Redesigning an antibody Fv against a pyridoxamine 5'-phosphate oxidase family protein

The target was a pyridoxamine 5'-phosphate oxidase family protein from a Thermoleophilaceae bacterium: MAAANLAELPGWARELLERSPVGHLSYLDDRGRPRVLPVTFAVVGEDLWTAIDQKPKRKPADKIARVRYLRRRPQAALCVDHYEDDWSRLAWVQVMASVEVSEAAGGEGSSGLEALRAKYGHYVDDPPDGPFLSLRPERVLCWRASED

The starting Fv, with its heavy chain (HC) and light chain (LC) each numbered sequentially, was: VH: DVQLQESGPSLVKPSQTLSLTCSVTGDYGGNDEWSWIRKFPGNRLEYMGYVSYDGKTGYNPSLKSRISITRDTSKNQYYLDLNSVTTEDTATYYCANLNHGYWGQGTLVTVSA VL: DIVLTQSPATLSVTPGNSVSLSCRASQSIKGALHWYQQKSHESPRLLIKATSILQSGIPSRFSGSGSGTDFTLSINSVETEDFGMYFCQQFFTSLKTFGGGTKLEIK

Computed backbone of the complex, before any changes:
């Protein structure tokens, strides 16, 4: 199934995005080569938010490079899936999005940061300091084996 | 889909321990945090405490000397023990995952001689 | 220890009118506030996440606003199914707290 935004998704696909703890974010580096990594993310209305979380990578240079790549080529995809050995229960959602890079929320009440803190208990006491990526969906694909 | 169900006695005598079980189906695993909340007569909600995926707990200071929240990850069950109950502990008890807004249906526990 | 104070305690309204419910925190909680509805004999239902994020399946007549210490749940053109209890809940700290609730009842 294909949709233009999150609001057009079936309930099961929206639920997969809301509940899944990990998504796989892909984008192009400055040479046009694909990169993909696991990220935490949260749904905020019709957008998806993720932080450039430093836990597995603590080098400032990695954050700077990723910000540079996404500012130059502000397109990304996020894939969220459910896998189990009973293949009749497989599902995935793929979000193709334009990206905006936001610095750490300088003010109180940032919807993205608070949504991440609401979803991930680790972020309550140790919030990500940014920068953040706001993903605006342009095309969303989803599939579930039970509907095949 | 995650479902939560509370179980345990509906009547407990004063000075005894109230023990409740939350059974979770549709298992997420991972980073979930499970909470106990109660609703008093008069519709006031009180957060009692939580247990996280790594076994860390936190308790409402007003209950700290009397409360224990534990888990059995192999059964996907979460337990509330509240010691030395009085009639003021009469309430509807809920388990919940507040990160995702999932609540059990609640179980009324009456503390009466 | 974050105390949430909801006001008014009871709000009587004729269906079709609009209302605002207040939640005040004893210290800044930035935007870390949820709103719940609870009808008689039901479990609480999450309406608004993180101050202003309307949850899927919740009517658009509900909205949330505020930051810091002062938060508002607004209901435009109240419908008969909206009557019940409304609670705010902070998640600024790992140990959560609830407000005392506002009862929305028919006038």
């Amino acid at each position: 199934m294909a949709a233009a935004n999150l609001a057009e998704l079936p309930g099961w696909a929206r639920e997969l995005l809301e509940r899944s703890p990990v998504g796989h974010l892909s984008y192009l580096d400055d040479r046009g080569r694909p990169r993909v990594l696991p990220v935490t993310f949260a749904v905020v209305g019709e957008d998806l938010w993720t932080a450039i979380d430093q836990k597995p990578k603590r080098k400032p240079a990695d954050k700077i490079a990723r910000v540079r790549y996404l500012r130059r080529r502000p397109q990304a995809a996020l894939c969220v899936d459910h896998y189990e050995d009973d293949w009749s229960r497989l599902a995935w959602v793929q979000v193709m999005a334009s990206v905006e890079v936001s610095e750490a929320a300088g003010g109180e009440g940032s919807s993205g940061l608070e949504a991440l803190r609401a979803k991930y208990g680790h972020y309550v006491d140790d919030p990500p300091d940014g920068p953040f990526l706001s993903l605006r969906p342009e095309r969303v694909l989803c599939w579930r084996a039970s509907e095949d | 889909d995650v479902q939560l169900q509370e179980s345990g006695p509906s009547l407990v005598k004063p000075s005894q321990t109230l023990s409740l079980t939350c059974s979770v189906t549709g298992d997420y695993g991972g980073n979930d945090e499970w909470s106990w909340i109660r609703k008093f007569p008069g519709n006031r909600l009180e957060y009692m405490g939580y247990v996280s995926y790594d076994g860390k707990t936190g308790y409402n200071p007003s209950l700290k000397s009397r409360i224990s929240i534990t888990r059995d990850t192999s059964k996907n069950q979460y337990y509330l023990d509240l010691n030395s109950v009085t009639t003021e502990d009469t309430a509807t008890y809920y388990c919940a995952n507040l990160n995702h807004g999932y609540w059990g249906q609640g179980t009324l526990v009456t503390v009466s001689a | 220890d974050i105390v949430l104070t909801q006001s008014p305690a009871t709000l009587s309204v004729t269906p079709g009118n609009s209302v605002s419910l207040s939640c005040r925190a004893s210290q800044s909680i930035k935007g870390a506030l949820h709103w719940y509805q609870q009808k008689s004999h039901e479990s609480p239902r999450l309406l608004i996440k993180a101050t202003s994020i309307l949850q899927s399946g919740i009517p658009s007549r509900f909205s949330g606003s505020g930051s810091g210490t002062d938060f508002t749940l607004s209901i435009n053109s109240v419908e008969t199914e909206d009557f019940g209890m409304y609670f705010c809940q902070q998640f600024f700290t790992s140990l959560k707290t609830f407000g005392g609730g506002t009862k929305l009842e028919i006038k």

Every structure and every shift in binding described here was predicted, not measured.

The first candidate changed LC Ile53 to Thr and LC Phe91 to Arg. The isoleucine had rested on target Val44 and Ala115, the phenylalanine on target Arg117 and Ala118. The pair was computed to be strongly unfavorable. No reliable complex emerged, perhaps because two nonpolar contacts turned polar and a positive charge approached Arg117.

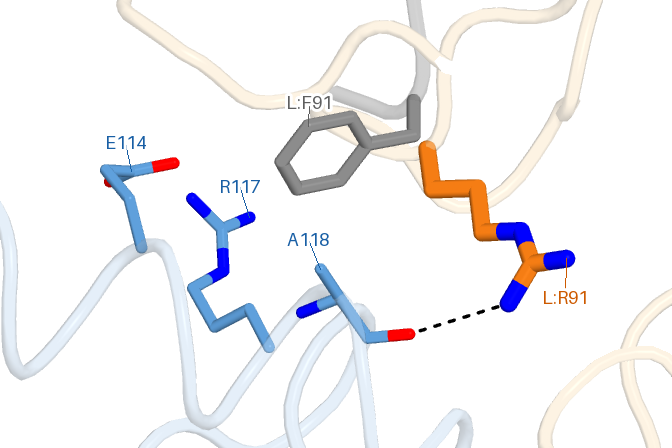
LC Phe91 to Arg near target Glu114, Arg117 and Ala118, with the old side chain gray, the new one orange and target residues blue. In every panel, a dashed line is a polar contact in that particular model; a bond that most other predictions lack is treated as absent in the text.

Next came LC Ala32 to Met, at a position grazing target Glu114 and Arg117, and LC Ile53 to Val, over target Val44 and Ala115. This candidate badly underperformed the start in silico, and its placement was uncertain. Methionine may have been too long, or valine too short.

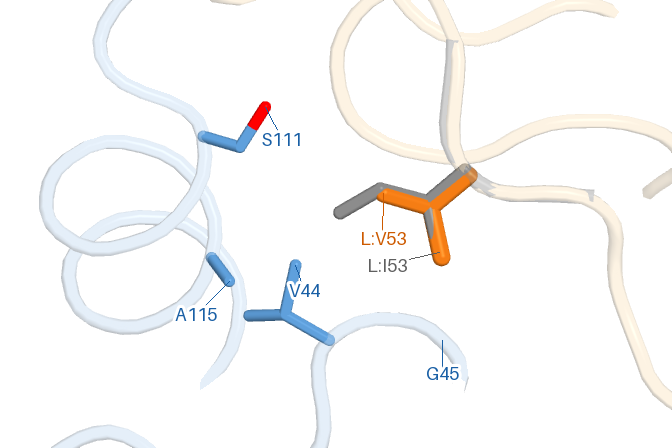
LC Ile53 to Val, overlaid on the earlier pose, near target Val44 and Ala115.

Another candidate changed LC Gly31 to Trp and LC Phe92 to Leu. The glycine had brushed target Glu114, while the phenylalanine's backbone hydrogen-bonded to target Arg117. The computed result was very unfavorable. With no dependable structure, crowding by tryptophan remained only a guess.

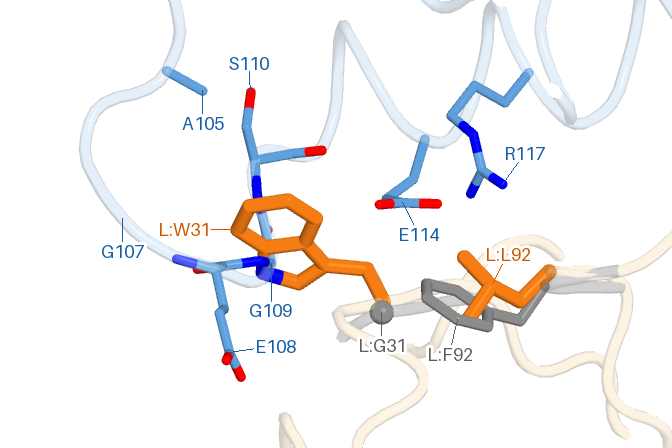
LC Gly31 to Trp and LC Phe92 to Leu, overlaid on the earlier pose, near target Glu114 and Arg117.

LC Lys30 to Arg and LC His34 to Glu altered residues that lightly touched target Glu114 and Ala118, respectively. Together they underperformed severely in silico. The binding geometry was unresolved, though burying glutamate's charge beside an alanine could have been costly.

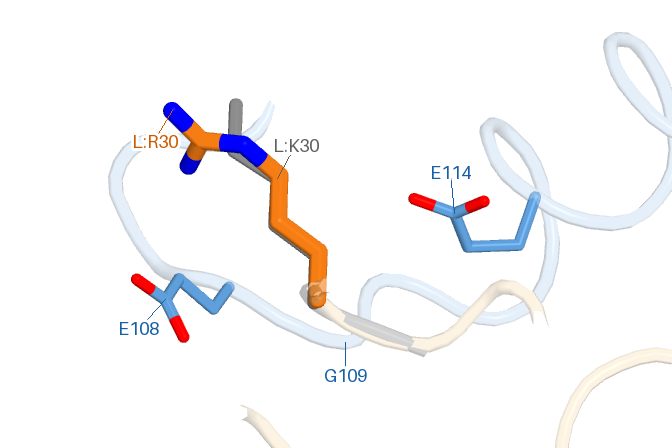
LC Lys30 to Arg, overlaid on the earlier pose, near target Glu108 and Glu114.

LC Gly31 to Asn, beside target Glu114, was paired with LC Lys49 to His. That framework lysine had formed a salt bridge with target Glu18 and lain against Ala118. The combination was computed to be highly unfavorable and gave no trustworthy pose. Histidine, shorter and mostly neutral, probably could not sustain the bridge.

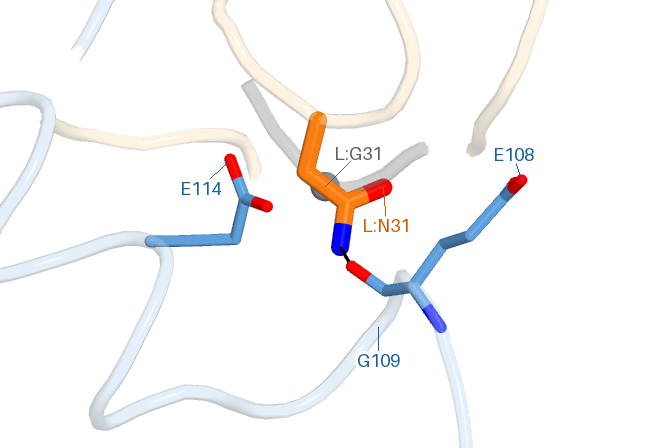
LC Gly31 to Asn near target Glu108, Gly109 and Glu114.

LC Gly31 to Asp and LC Phe92 to Tyr revisited the glancing contact with target Glu114 and the backbone bond to target Arg117. In silico, this candidate underperformed by a wide margin. It could not be placed reliably, and repulsion between aspartate and Glu114 was one possible cause.

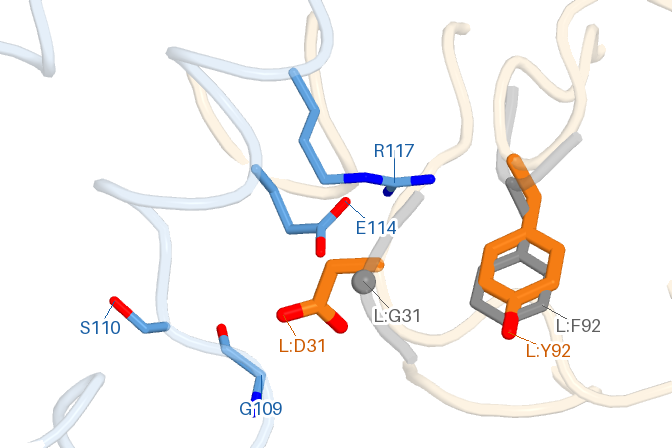
LC Gly31 to Asp and LC Phe92 to Tyr near target Glu114 and Arg117.

HC Tyr28 to Trp, at a position without a stable target contact, came with LC Phe91 to Met, which removed the ring lying on target Arg117 and Ala118. The prediction was sharply unfavorable, with no settled complex. Flexible methionine may have been a poor substitute for a flat ring.

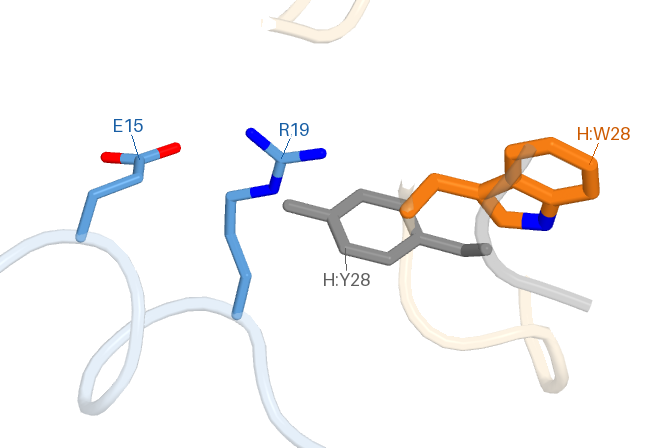
HC Tyr28 to Trp, overlaid on the earlier pose, near target Glu15 and Arg19.

Then came LC Ser28 to Arg and LC Gly31 to Tyr. The serine had no regular partner, and the glycine just reached target Glu114. The pair greatly underperformed in silico, leaving the start as the current lead. No credible pose was found. Four replacements of LC Gly31 had now fared alike, suggesting little room there, although none was tested alone.

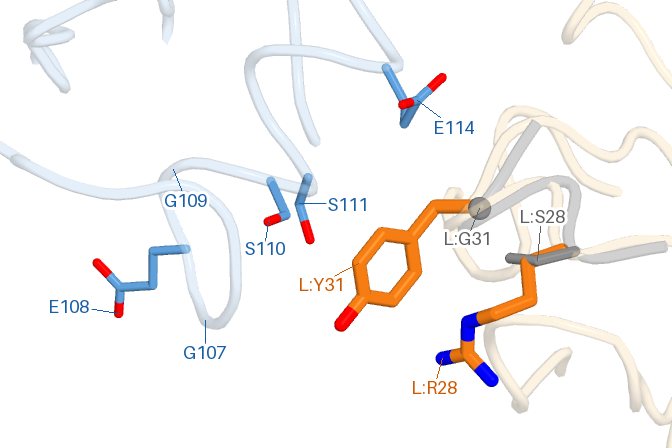
LC Gly31 to Tyr and LC Ser28 to Arg near target Glu108 and Glu114.

The next candidate changed HC Asp27 to Gln and HC Asn99 to Gln. The aspartate had made no lasting contact, and the asparagine had skimmed target Ala118 and Lys119. This was computed to be strongly favorable and became the current lead. HC Gln99 hydrogen-bonded to the backbone of Lys119, plausibly because an extra methylene extended its amide's reach, while HC Gln27 still lacked a partner. Elsewhere, HC Asn31 settled against target Pro21, and LC Phe91 against target Glu114. Neither change could be credited alone.

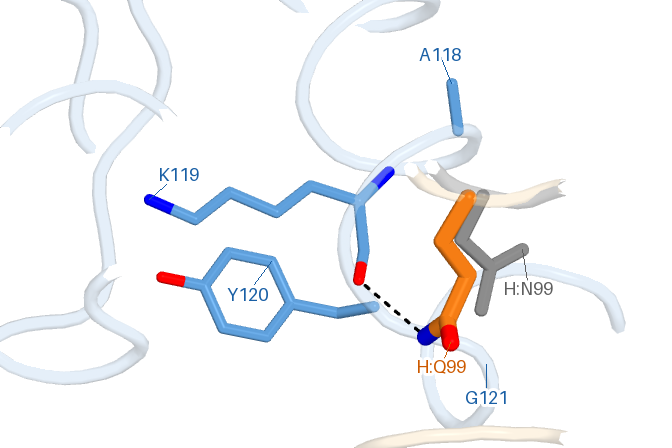
HC Asn99 to Gln near target Ala118 and Lys119.

On that background came HC Gly29 to Trp and HC Tyr102 to Asn. The glycine had scarcely met target Pro21, and the tyrosine had leaned on target Arg19. The candidate outperformed the current lead in silico and replaced it. HC Trp29 covered target Leu16, Arg19, Ser20 and Pro21, while HC Asn102 hydrogen-bonded to Arg19. Both the added buried surface and the polar bond may have helped.

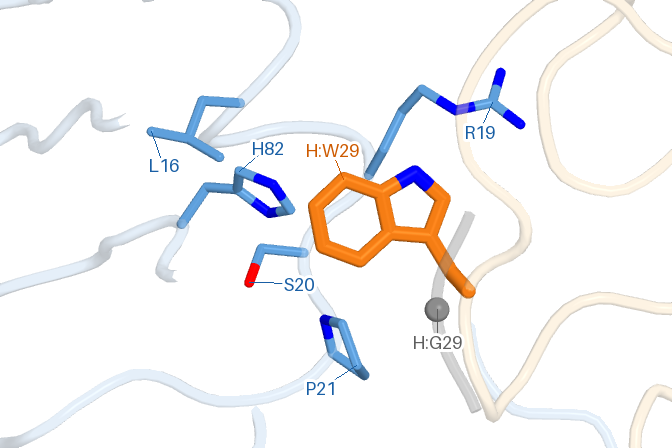
HC Gly29 to Trp near target Leu16, Arg19, Ser20 and Pro21.

HC Gln99 to Asp and HC His100 to Tyr altered the CDR-H3 residues that bonded to the target's Lys119 backbone and pressed against its Arg19. They were computed to be very unfavorable, and the complex became uncertain. Aspartate, shorter and unable to donate a hydrogen bond, may have lost the backbone link, or tyrosine may have crowded Arg19.

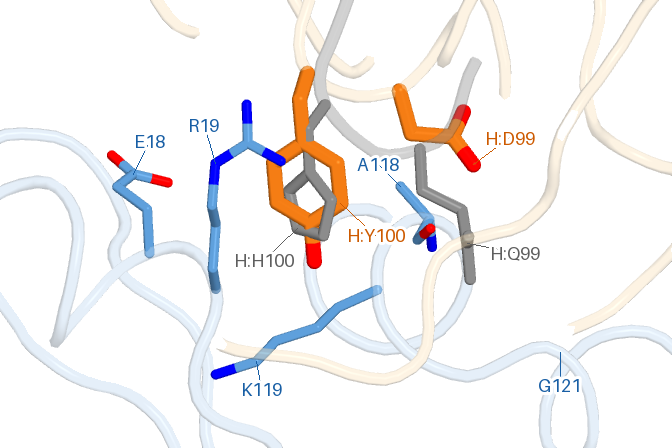
HC His100 to Tyr and HC Gln99 to Asp near target Arg19 and Lys119.

HC Trp29 to Phe shrank the ring over target Leu16 and Arg19 through Pro21, while LC Phe92 to Asp replaced a residue holding target Arg117 through its own backbone. The computed effect was favorable, and both changes entered the current lead. HC Phe29 kept all those partners except Leu16, and LC Asp92 formed a salt bridge with Arg117. HC Gln27 gained a hydrogen bond to target His82. The new polar pairings may have outweighed the positive LC Lys30 now sitting near Arg117.

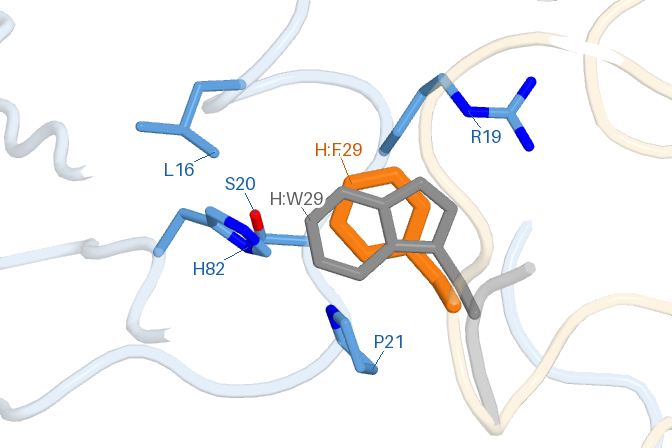
HC Trp29 to Phe near target Leu16, Arg19, Ser20 and Pro21.

LC Ala50 to Leu enlarged a residue sitting against target Glu114, and LC Asp92 to Ser removed the charge paired with target Arg117. This underperformed heavily in silico. Leucine additionally reached target Ala115, but serine offered Arg117 only a backbone bond. LC Lys30 moved clear of Arg117, yet LC Phe91 also lost its packing there, as did LC Lys49 on target Ala118. The missing salt bridge, or leucine wedging the surfaces apart, could have been responsible.

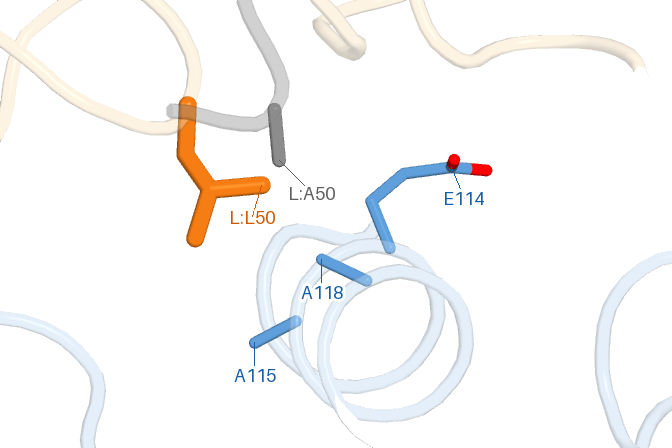
LC Ala50 to Leu near target Glu114, Ala115 and Ala118.

HC Asn97 to Asp and LC Ser52 to Phe changed residues in faint contact with target Arg19 and Ser111, respectively. The pair was computed to be unfavorable. Aspartate gained a salt bridge with Arg19, while phenylalanine merely grazed target Gly109 and Ser111. These contacts did not explain the loss.

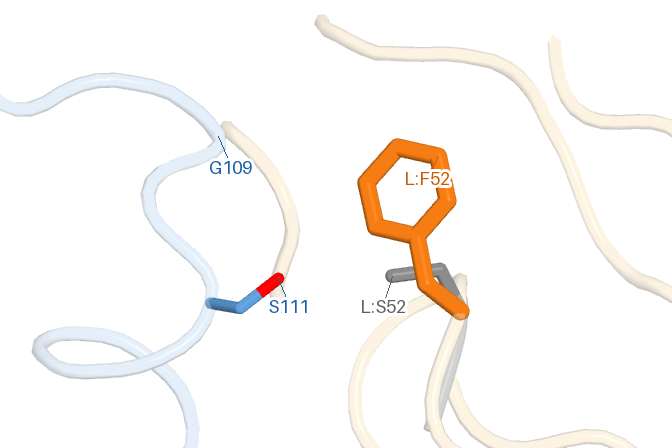
LC Ser52 to Phe near target Gly109 and Ser111.

HC Gln27 to Asn shortened the side chain that lay against and hydrogen-bonded to target His82, and LC Asp92 to Ile replaced the partner of target Arg117. In silico, the candidate far underperformed the current lead. Asparagine only brushed target Arg19, and isoleucine hardly reached target Arg117 and Val124. HC Asn31 also lost its bond to the target's Lys119 backbone, and LC Lys30 its contact with target Glu108. Losing several polar anchors at once was the likely cost.

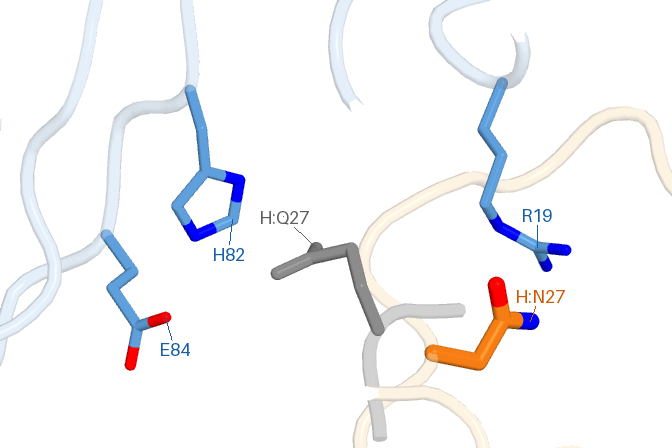
HC Gln27 to Asn near target Arg19, His82 and Glu84.

HC Phe29 to Thr removed the ring spanning target Arg19 through Pro21, and HC Gln99 to Leu removed the amide bonded to target Lys119. The outcome was computed to be strongly unfavorable. Threonine kept only Arg19, and leucine touched Lys119 without hydrogen bonding. The HC Asn31 bond to Lys119 and the HC Asp32 salt bridge with Arg19 also vanished, suggesting that the replaced residues had supported their neighbors.

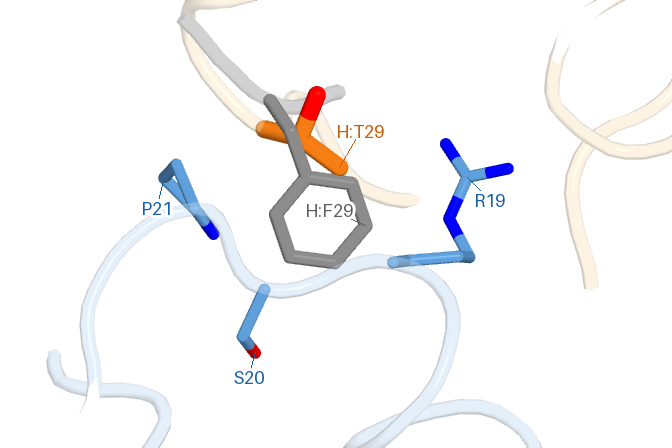
HC Phe29 to Thr near target Arg19, Ser20 and Pro21.

The best design overall carried HC Gln27, Phe29, Gln99 and Asn102 with LC Asp92, and it far outperformed the start in silico, with a confidently predicted interface: VH: DVQLQESGPSLVKPSQTLSLTCSVTGQYFGNDEWSWIRKFPGNRLEYMGYVSYDGKTGYNPSLKSRISITRDTSKNQYYLDLNSVTTEDTATYYCANLQHGNWGQGTLVTVSA VL: DIVLTQSPATLSVTPGNSVSLSCRASQSIKGALHWYQQKSHESPRLLIKATSILQSGIPSRFSGSGSGTDFTLSINSVETEDFGMYFCQQFDTSLKTFGGGTKLEIK

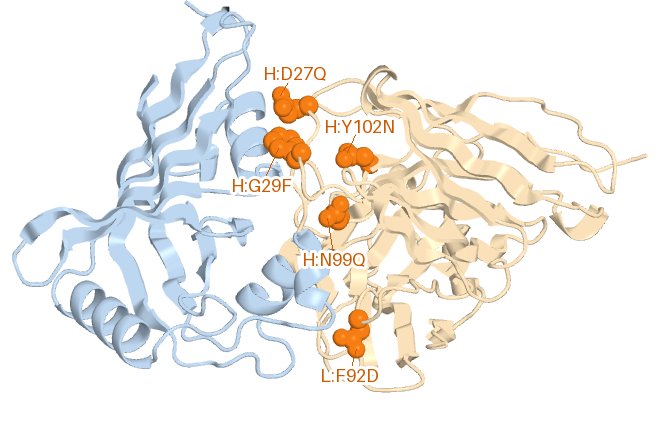
The final complex, with the target pale blue, the binder pale orange and side chains that differ from the start as orange spheres.

For this target, the predictions favored an aromatic ring at HC 29 across target Arg19 through Pro21, and glutamines at HC 27 and HC 99 long enough to reach target His82 and the Lys119 backbone. They also favored complementary charges, with LC Asp92 facing target Arg117, HC Asp32 facing target Arg19, and LC Lys49 facing target Glu18. Further packing came from HC His100 on target Arg19 and from the nonpolar LC Ile53 and Phe91 along the target helix bearing Ala115 and Ala118.

The predictions disfavored candidates that enlarged LC Gly31 or Ala50, trimmed the nonpolar contacts, shortened the glutamines or removed salt bridges. Because changes always came in pairs, each of these preferences remained an inference.